The binder covers a surface of the glycerol-3-phosphate responsive antiterminator from Bacillaceae where strands and loops expose hydrophobic side chains, bordered by charged and polar ones. It is a minibinder of 63 residues with three helices.

Target sequence: MSEKKKQSFTDMMKSPIIAAISSPKKLDEAMDSKCSIAFLMMGDVMSLPNYVKALQQAGMKVFVHLDFVEGVANDRSGVRYVARQAKPEGIISTKNQVIRYGKEEGMLTIQRFFLIDKSAIDKGIQMVESSRPDAVEILPGVIPKVINRLSEQTSLPLIAGGLIETLDEIQEALDAGAVAASCGSKKLWNSKV

Starting binder sequence: QDKKEDEETVKEVAEEVIEIFKKYPSSDNLEEFYDEIHKLIKGLDDEEKEELREILSELFAEQ

Folding the sequences together gives this model.
């Protein structure tokens, strides 16, 4: 399927704050929040379809981080399972192969990478060119200078993720060029930015 | 056993990296920030660095 430029991750956002859901007990609060996008960072092969369905029924767009789903391998069959049985809007992974498998199934794709040294910036750009995700999540999300540097190097949407605990940190990430910030702190999910 | 000891070492490095990240979100000194992380990770090989990223992903999810 020739993809016209996919509509993009940014077209789904009504709030720049993404609910990162790391526990089933946070599902109700995410569904009641102003967040339009959920990053689902837990679950297993049995629960995943129900979690995705519940979030979607609450009006959210759901992205599944494959690495956190117990019982689903990080391979083509695991990605196919997610796409066809859980049916989220997209998938999140650090791995180029998983991003490619997600695109083959017609899902939106978010590639994560961790900025643990200076060379990670260059490697991240190479991964983006190789896998062509729909958006990139940068971890940690609390280093605005790195976010700004990367935003000058790519036109892909950047998401600041990891260690975000305050509204000021969200604002700094957005000011630096991120289009969104993902956070697991429910106290932030209804914040105005 | 050697693999177990290596995994414990990488987990300890991951925890220290998290503490450095928590100390520097407002820092203007990005080079010193990366120098501190470099000191922690310079002895890790590529496989250990990949394990570090996996551990960090789990630790960030707990936040």
């Amino acid at each position: 399927m020739s993809e016209k430029k996919k509509q993009s991750f940014t077209d789904m956002m009504k709030s720049p704050i993404i609910a990162a859901i790391s526990s089933p007990k946070k599902l109700d609060e995410a569904m009641d929040s102003k967040c339009s996008i959920a990053f689902l960072m837990m679950g297993d092969v049995m629960s995943l379809p129900n979690y995705v369905k519940a979030l979607q029924q609450a009006g959210m767009k759901v992205f599944v981080h494959l690495d956190f789903v117990e019982g689903v391998a990080n391979d083509r069959s695991g990605v196919r399972y997610v796409a066809r049985q859980a049916k989220p809007e997209g998938i999140i992974s650090t791995k180029n192969q998983v991003i490619r498998y997600g695109k083959e199934e017609g899902m939106l794709t978010i590639q994560r990478f961790f900025l643990i040294d200076k060379s990670a910036i260059d490697k991240g750009i190479q991964m983006v060119e190789s896998s062509r995700p729909d958006a990139v999540e940068i971890l940690p999300g609390v280093i605005p200078k790195v976010i700004n540097r990367l935003s000058e190097q790519t036109s892909l949407p950047l998401i600041a993720g990891g260690l975000i605990e305050t509204l000021d940190e969200i604002q700094e990430a957005l000011d630096a060029g991120a289009v969104a910030a993902s956070c697991g702190s429910k106290k932030l999910w209804n914040s105005k930015v | 056993q050697d693999k177990k000891e290596d995994e414990e070492t990488v987990k300890e490095v991951a925890e220290e990296v998290i503490e450095i990240f928590k100390k520097y979100p407002s820092s203007d000194n990005l080079e010193e920030f990366y120098d501190e992380i470099h000191k922690l990770i310079k002895g890790l090989d590529d496989e250990e660095k990949e394990e570090l990223r996996e551990i960090l992903s789990e630790l960030f999810a707990e936040q």

All structures and binding effects here come from computation, and none is measured in a laboratory. Each step makes replacements in the parent sequence, meaning the best design so far, and is compared with it. Target residues are always identified as such; all others belong to the binder.

## Step 1

Q: Is F21M/R53W/F60N worth making in the binder?

A: Probably not; binding is predicted to fall. In the parent sequence, F21 in helix 1 rests on target P140 and L163. In helix 3, R53 lies against target F114 and I116, while F60 covers target F114, L139, P140, G162 and L163. The variant cannot be placed reliably. Putting a small polar asparagine on that hydrophobic patch is one plausible cost.

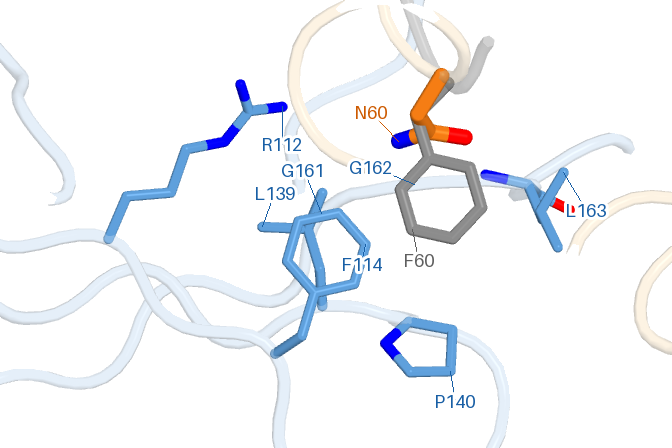
F60N beside target F114, L139, P140 and L163, with the old side chain gray, the new one orange and target residues blue. These views use one predicted model apiece and draw its polar contacts as dashes; only those that persist from model to model count as bonds in the text.

## Step 2

Q: Does E54I/E58A weaken the interaction with the target?

A: No, the predicted interaction is essentially unaffected. These helix 3 glutamates only graze the target, E54 at target K95 and E58 at target F68. I54 finds no lasting contact and A58 remains marginal, suggesting that neither acid contributes much. The parent sequence stays.

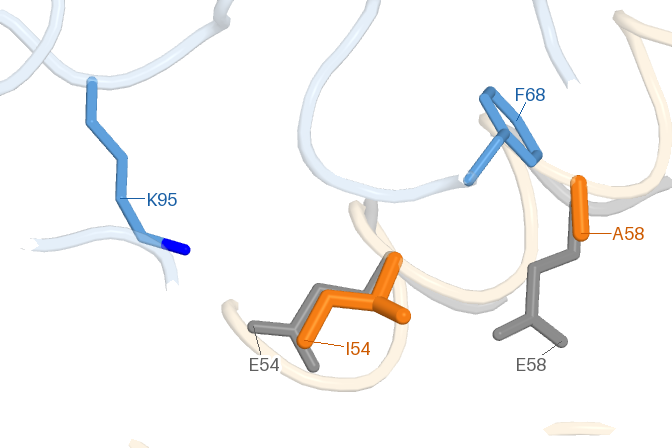
E54I/E58A with target F68 and K95.

## Step 3

Q: How would you describe the impact of R53Y/E58L on binding?

A: Negligible, according to the prediction. Y53 lies on target F114 and I116 as the arginine does, and L58 settles against target F68. Elsewhere, contacts both form and disappear, so the changes may cancel. Neither replacement is kept.

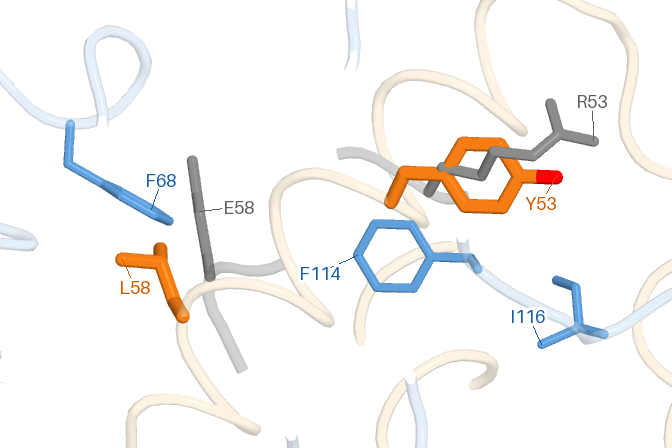
R53Y/E58L with target F68, F114 and I116.

## Step 4

Q: What do you predict N29V/L56F does to complex formation?

A: Complex formation is predicted to be disfavoured, and the pair is dropped. Loop residue N29 only brushes target K145, whereas L56 in helix 3 sits against target F114. A bulkier ring might crowd that spot, but the variant has no dependable bound model to check.

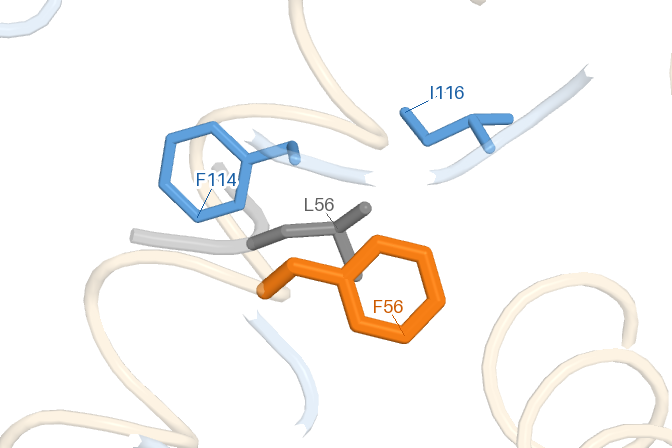
L56F with target F114 and I116.

## Step 5

Q: Does the P25A/D28G variant gain or lose affinity for the target?

A: It gains predicted affinity and becomes the parent sequence. In the loop after helix 1, A25 keeps the proline's contact with target V142, while G28 gives up a salt bridge and a backbone hydrogen bond to target K145. Among other shifts, F33 reaches target L115 and R53 pairs with target D117. The local contacts do not explain the gain; perhaps a more flexible loop lets the helices settle better.

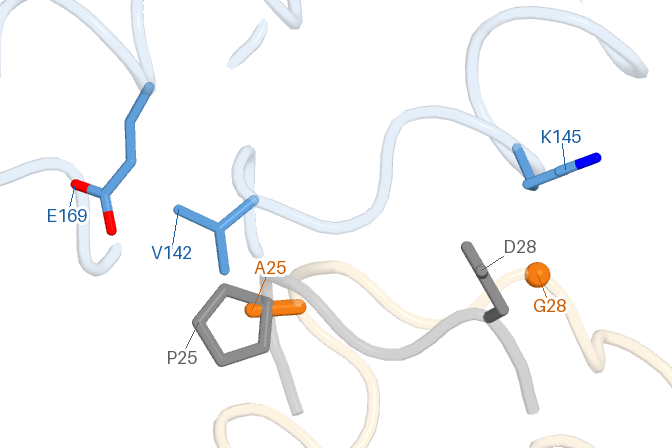
P25A/D28G with target V142, K145 and E169.

## Step 6

Q: Would I37V/L56G be worthwhile?

A: Probably not, since weaker binding is expected. I37 in helix 2 meets target I116, and L56 touches both target F114 and I116. The replacements remove hydrophobic bulk, and glycine also tends to destabilise helices. Either effect could matter, though the variant's position on the target is uncertain. The parent sequence is retained.

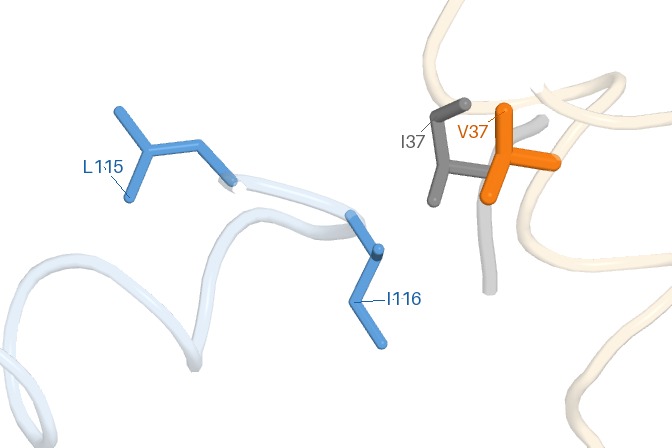
I37V with target L115 and I116.

## Step 7

Q: Does F21K/Q63F weaken the binder's hold on the target?

A: Yes, the modelled interaction weakens greatly, and the pair is discarded. F21 and the terminal Q63 both lean on target L163, with F21 also covering target P140. No convincing bound arrangement emerges for the variant. Burying lysine's charge among nonpolar groups is a likely penalty, although F63 may contribute.

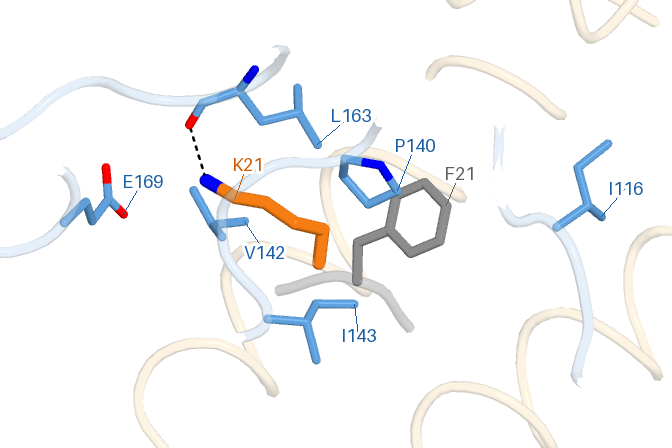
F21K with target I116, P140, I143 and L163.

## Step 8

Q: What impact would you expect L30V/E54D/S57E to have on binding?

A: Strongly positive, by prediction, and all three replacements are carried forward. In helix 3, S57 hydrogen-bonds to target R112. The longer E57 forms a salt bridge there, hydrogen-bonds to target H65 and lies against target F114, despite the like charge of nearby target D67.

In helix 2, V30 keeps the leucine's contacts with target K145 and V146 but loses target R149. Position 54 has no steady partner before or after. S26 gains hydrogen bonds to target E172 and the backbone of target V142. The new polar links plausibly help, but no replacement is tested alone.

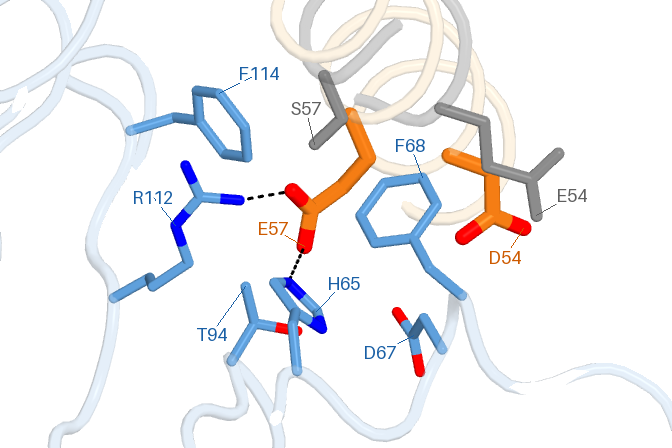
E54D/S57E with target H65, D67, R112 and F114.

## Step 9

Q: How do you predict F21N/R53H/Q63I affects complex formation?

A: It is predicted to be strongly disfavoured, so the parent sequence stands. N21 still touches target P140 and L163 but no longer reaches target L115. H53 trades the salt bridge to target D117 for contact with target F114, and I63 meets target L163. F33 also loses target L115, while I41 and L52 lose target I116. Poorer coverage of this hydrophobic loop may explain the decline.

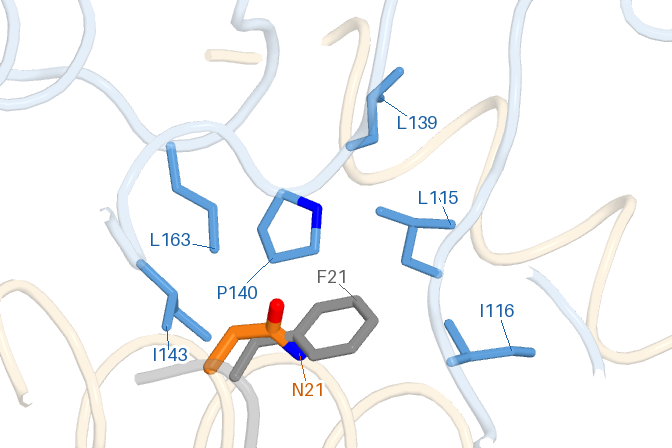
F21N with target L115, P140 and L163.

## Step 10

Q: Is affinity gained or lost with I37L/L56Y/E58N?

A: Much of the computed affinity is lost, and the variant is set aside. In the parent sequence, I37 and L56 share target I116, L56 also meets target F114, and E58 skims target F68. Different branching at 37 and a large ring at 56 could spoil a close fit, but without a trustworthy bound structure this remains conjecture.

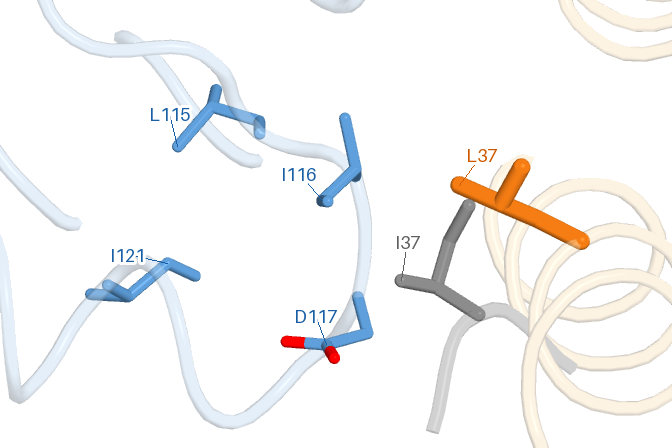
I37L with target L115, I116, D117 and I121.

## Step 11

Q: Is F21Y/R53I worth adopting?

A: Probably, yes. A gain in binding is predicted, and both enter the parent sequence. Y21 preserves the ring's contacts with target L115, P140 and L163 and adds a hydrogen bond to the backbone of target L115. I53 exchanges the salt bridge to target D117 for packing against target T94, F114 and I116. Both seem suited to this largely nonpolar surface, and their contributions cannot be separated.

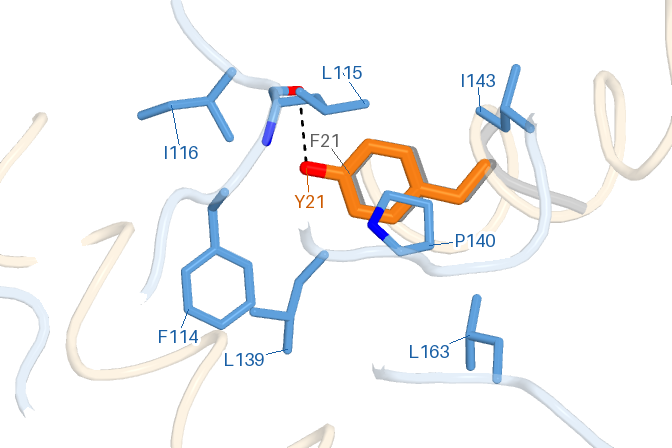
F21Y with target L115, P140 and L163.

## Step 12

Q: Does Y24V/V30E/I37H weaken the interaction?

A: Yes, a weaker interaction is predicted, and none is kept. V24 in helix 1 sits on target I143, which the tyrosine only grazes. E30 forms a salt bridge with target R149 but leaves target V146, and E31 loses its own bridge to that arginine. H37 stays on target I116 with a more polar side chain. S26 also loses its hydrogen bonds, so the new contacts apparently fail to repay the losses.

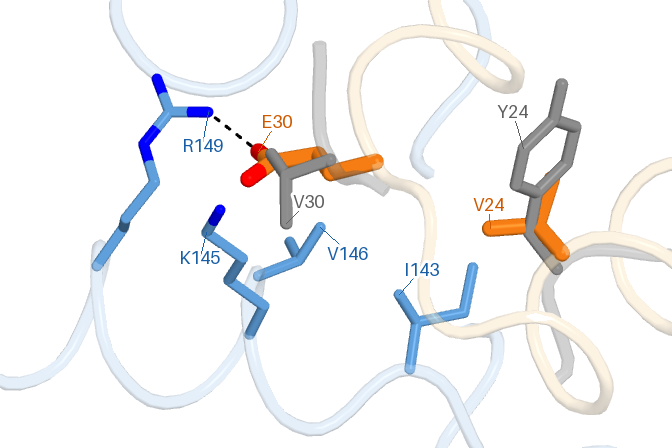
Y24V/V30E with target I143, K145, V146 and R149.

## Step 13

Q: How would you rate the effect of L56F/A61I on binding?

A: Strongly negative in the prediction, leaving the parent sequence unchanged. Both larger helix 3 residues touch more of the target: F56 extends from target F114 to target I116, and I61 from target F68 to target S22. However, Y34 loses target V146, E57 loses target T94, and D35 loses its salt bridge to target K118. The added bulk may shift the binder out of its fit.

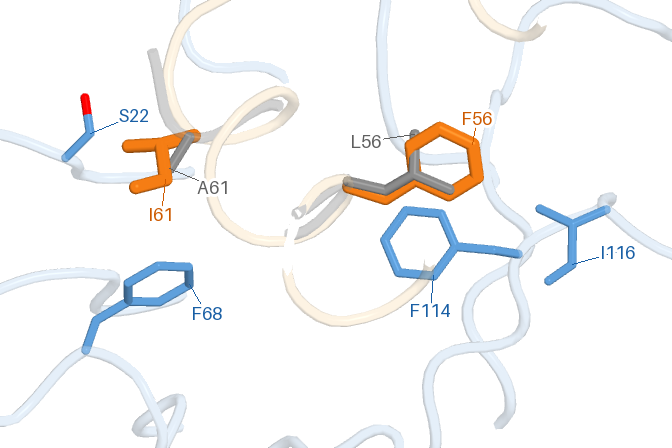
L56F/A61I with target S22, F68, F114 and I116.

## Step 14

Q: What is your prediction for complex formation with Y34F/E57Q?

A: It is predicted to be about the same, so the parent sequence stays. In helix 2, Y34 contacts target I121, V146 and R149; F34 leaves the arginine and adds target L115, D117 and K118. Q57 hydrogen-bonds to target H65, D67 and R112. Losing the glutamate's salt bridge may be offset by relief of its repulsion from target D67.

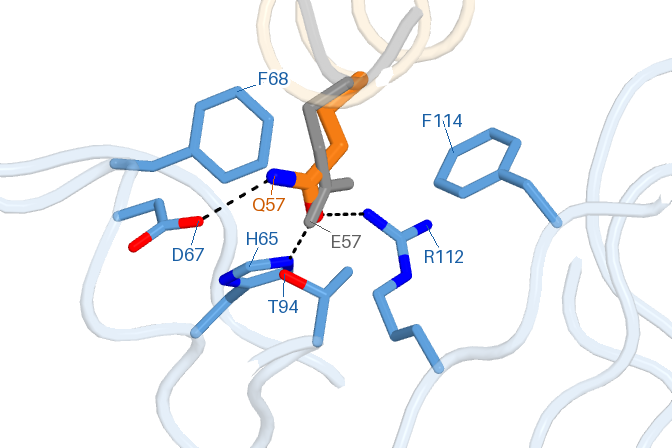
E57Q with target H65, D67, R112 and F114.

## Step 15

Q: Does the Y34F/E48D/E57N variant gain or lose affinity?

A: Neither; predicted affinity is essentially unchanged, and the variant is not adopted. F34 repeats its contacts from step 14, and position 48 in helix 3 has no stable partner with either acid. N57 gives up target H65 and the salt bridge, but hydrogen-bonds to target D67 and R112. A neutral polar group again appears adequate here.

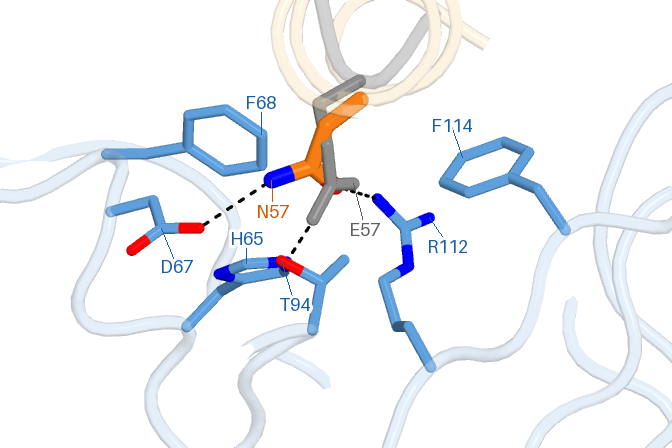
E57N with target H65, D67, R112 and F114.

## Step 16

Q: Is Y24P/I41Y worth introducing?

A: Probably not; binding is predicted to fall sharply, and the pair is dropped. Y41 in helix 2 keeps the isoleucine's contact with target I116 and adds target D117. P24 loses the tyrosine's faint contacts, A25 leaves target V142, and S26 loses its hydrogen bonds to target V142 and E172. Proline may distort the end of helix 1 and displace the following loop.

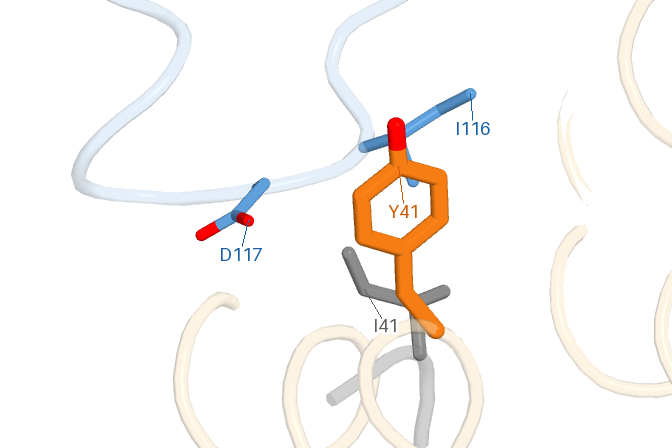
I41Y with target I116 and D117.

## Step 17

Q: Does V17Y/Y24I/L56M weaken the interaction with the target?

A: Yes, the computed interaction is far weaker, and the parent sequence remains. V17 in helix 1 hardly reaches target I116, whereas Y17 lies on target L115, I116 and P140. It takes over the hydrogen bond to the backbone of target L115, while Y21 switches to the backbone of target V142. I24 has no steady contact, M56 stays on target F114, and A25 loses target V142. The two tyrosines may be competing for one site.

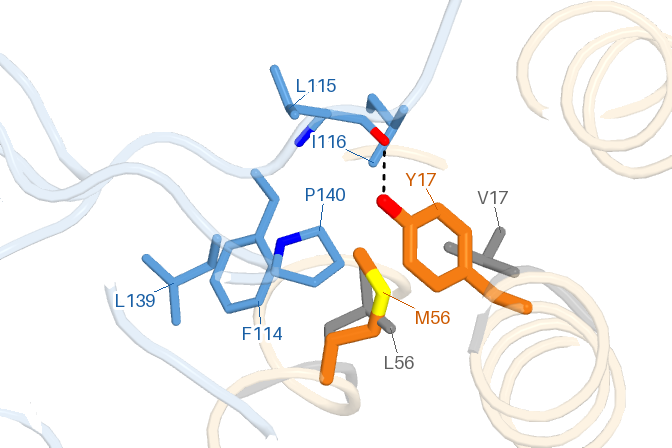
V17Y/L56M with target F114, L115, I116 and P140.

## What this target wants

The best design is that of step 11, carrying F21Y/P25A/D28G/L30V/R53I/E54D/S57E. It is predicted to bind far better than the start, with a confidently modelled interface.

Final binder sequence: QDKKEDEETVKEVAEEVIEIYKKYASSGNVEEFYDEIHKLIKGLDDEEKEELIDILEELFAEQ

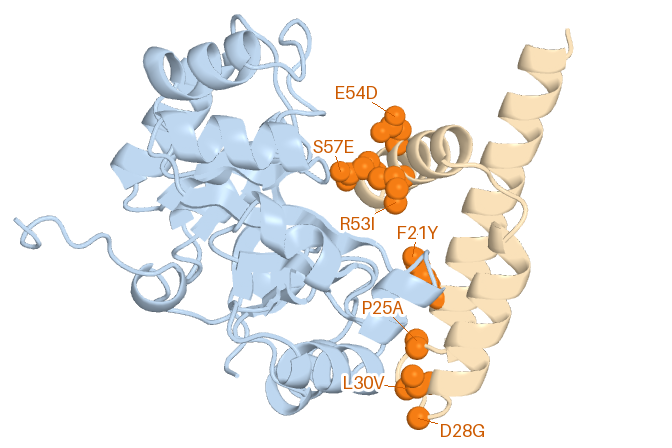
The whole final complex, with the target pale blue, the binder pale orange and side chains that differ from the start as orange spheres.

The predictions favour a closely fitted hydrophobic centre. Aromatic rings at binder positions 21 and 60 cover target P140 and L163, with tyrosine at 21 also bonding to the target backbone. Medium-sized aliphatic residues, I37, I41, I53 and L56, cover target F114 and I116, while V30, F33 and an aromatic residue at 34 gather around target V146.

Around this centre, they favour a polar residue at 57 that reaches target R112 and its neighbours, with glutamate, glutamine and asparagine all appearing in comparable designs. They also favour the loop containing A25 and G28, with S26 bonded to target V142 and E172. Positions 48, 54 and 58 seem more tolerant.

The predictions argue against losing the ring at 21 or 60, reshaping I37 or L56, replacing Y24, or crowding Y21 with another tyrosine, although each warning rests on replacements made in combination. Extra contacts from a larger side chain are not expected to help when they come at the cost of the surrounding fit.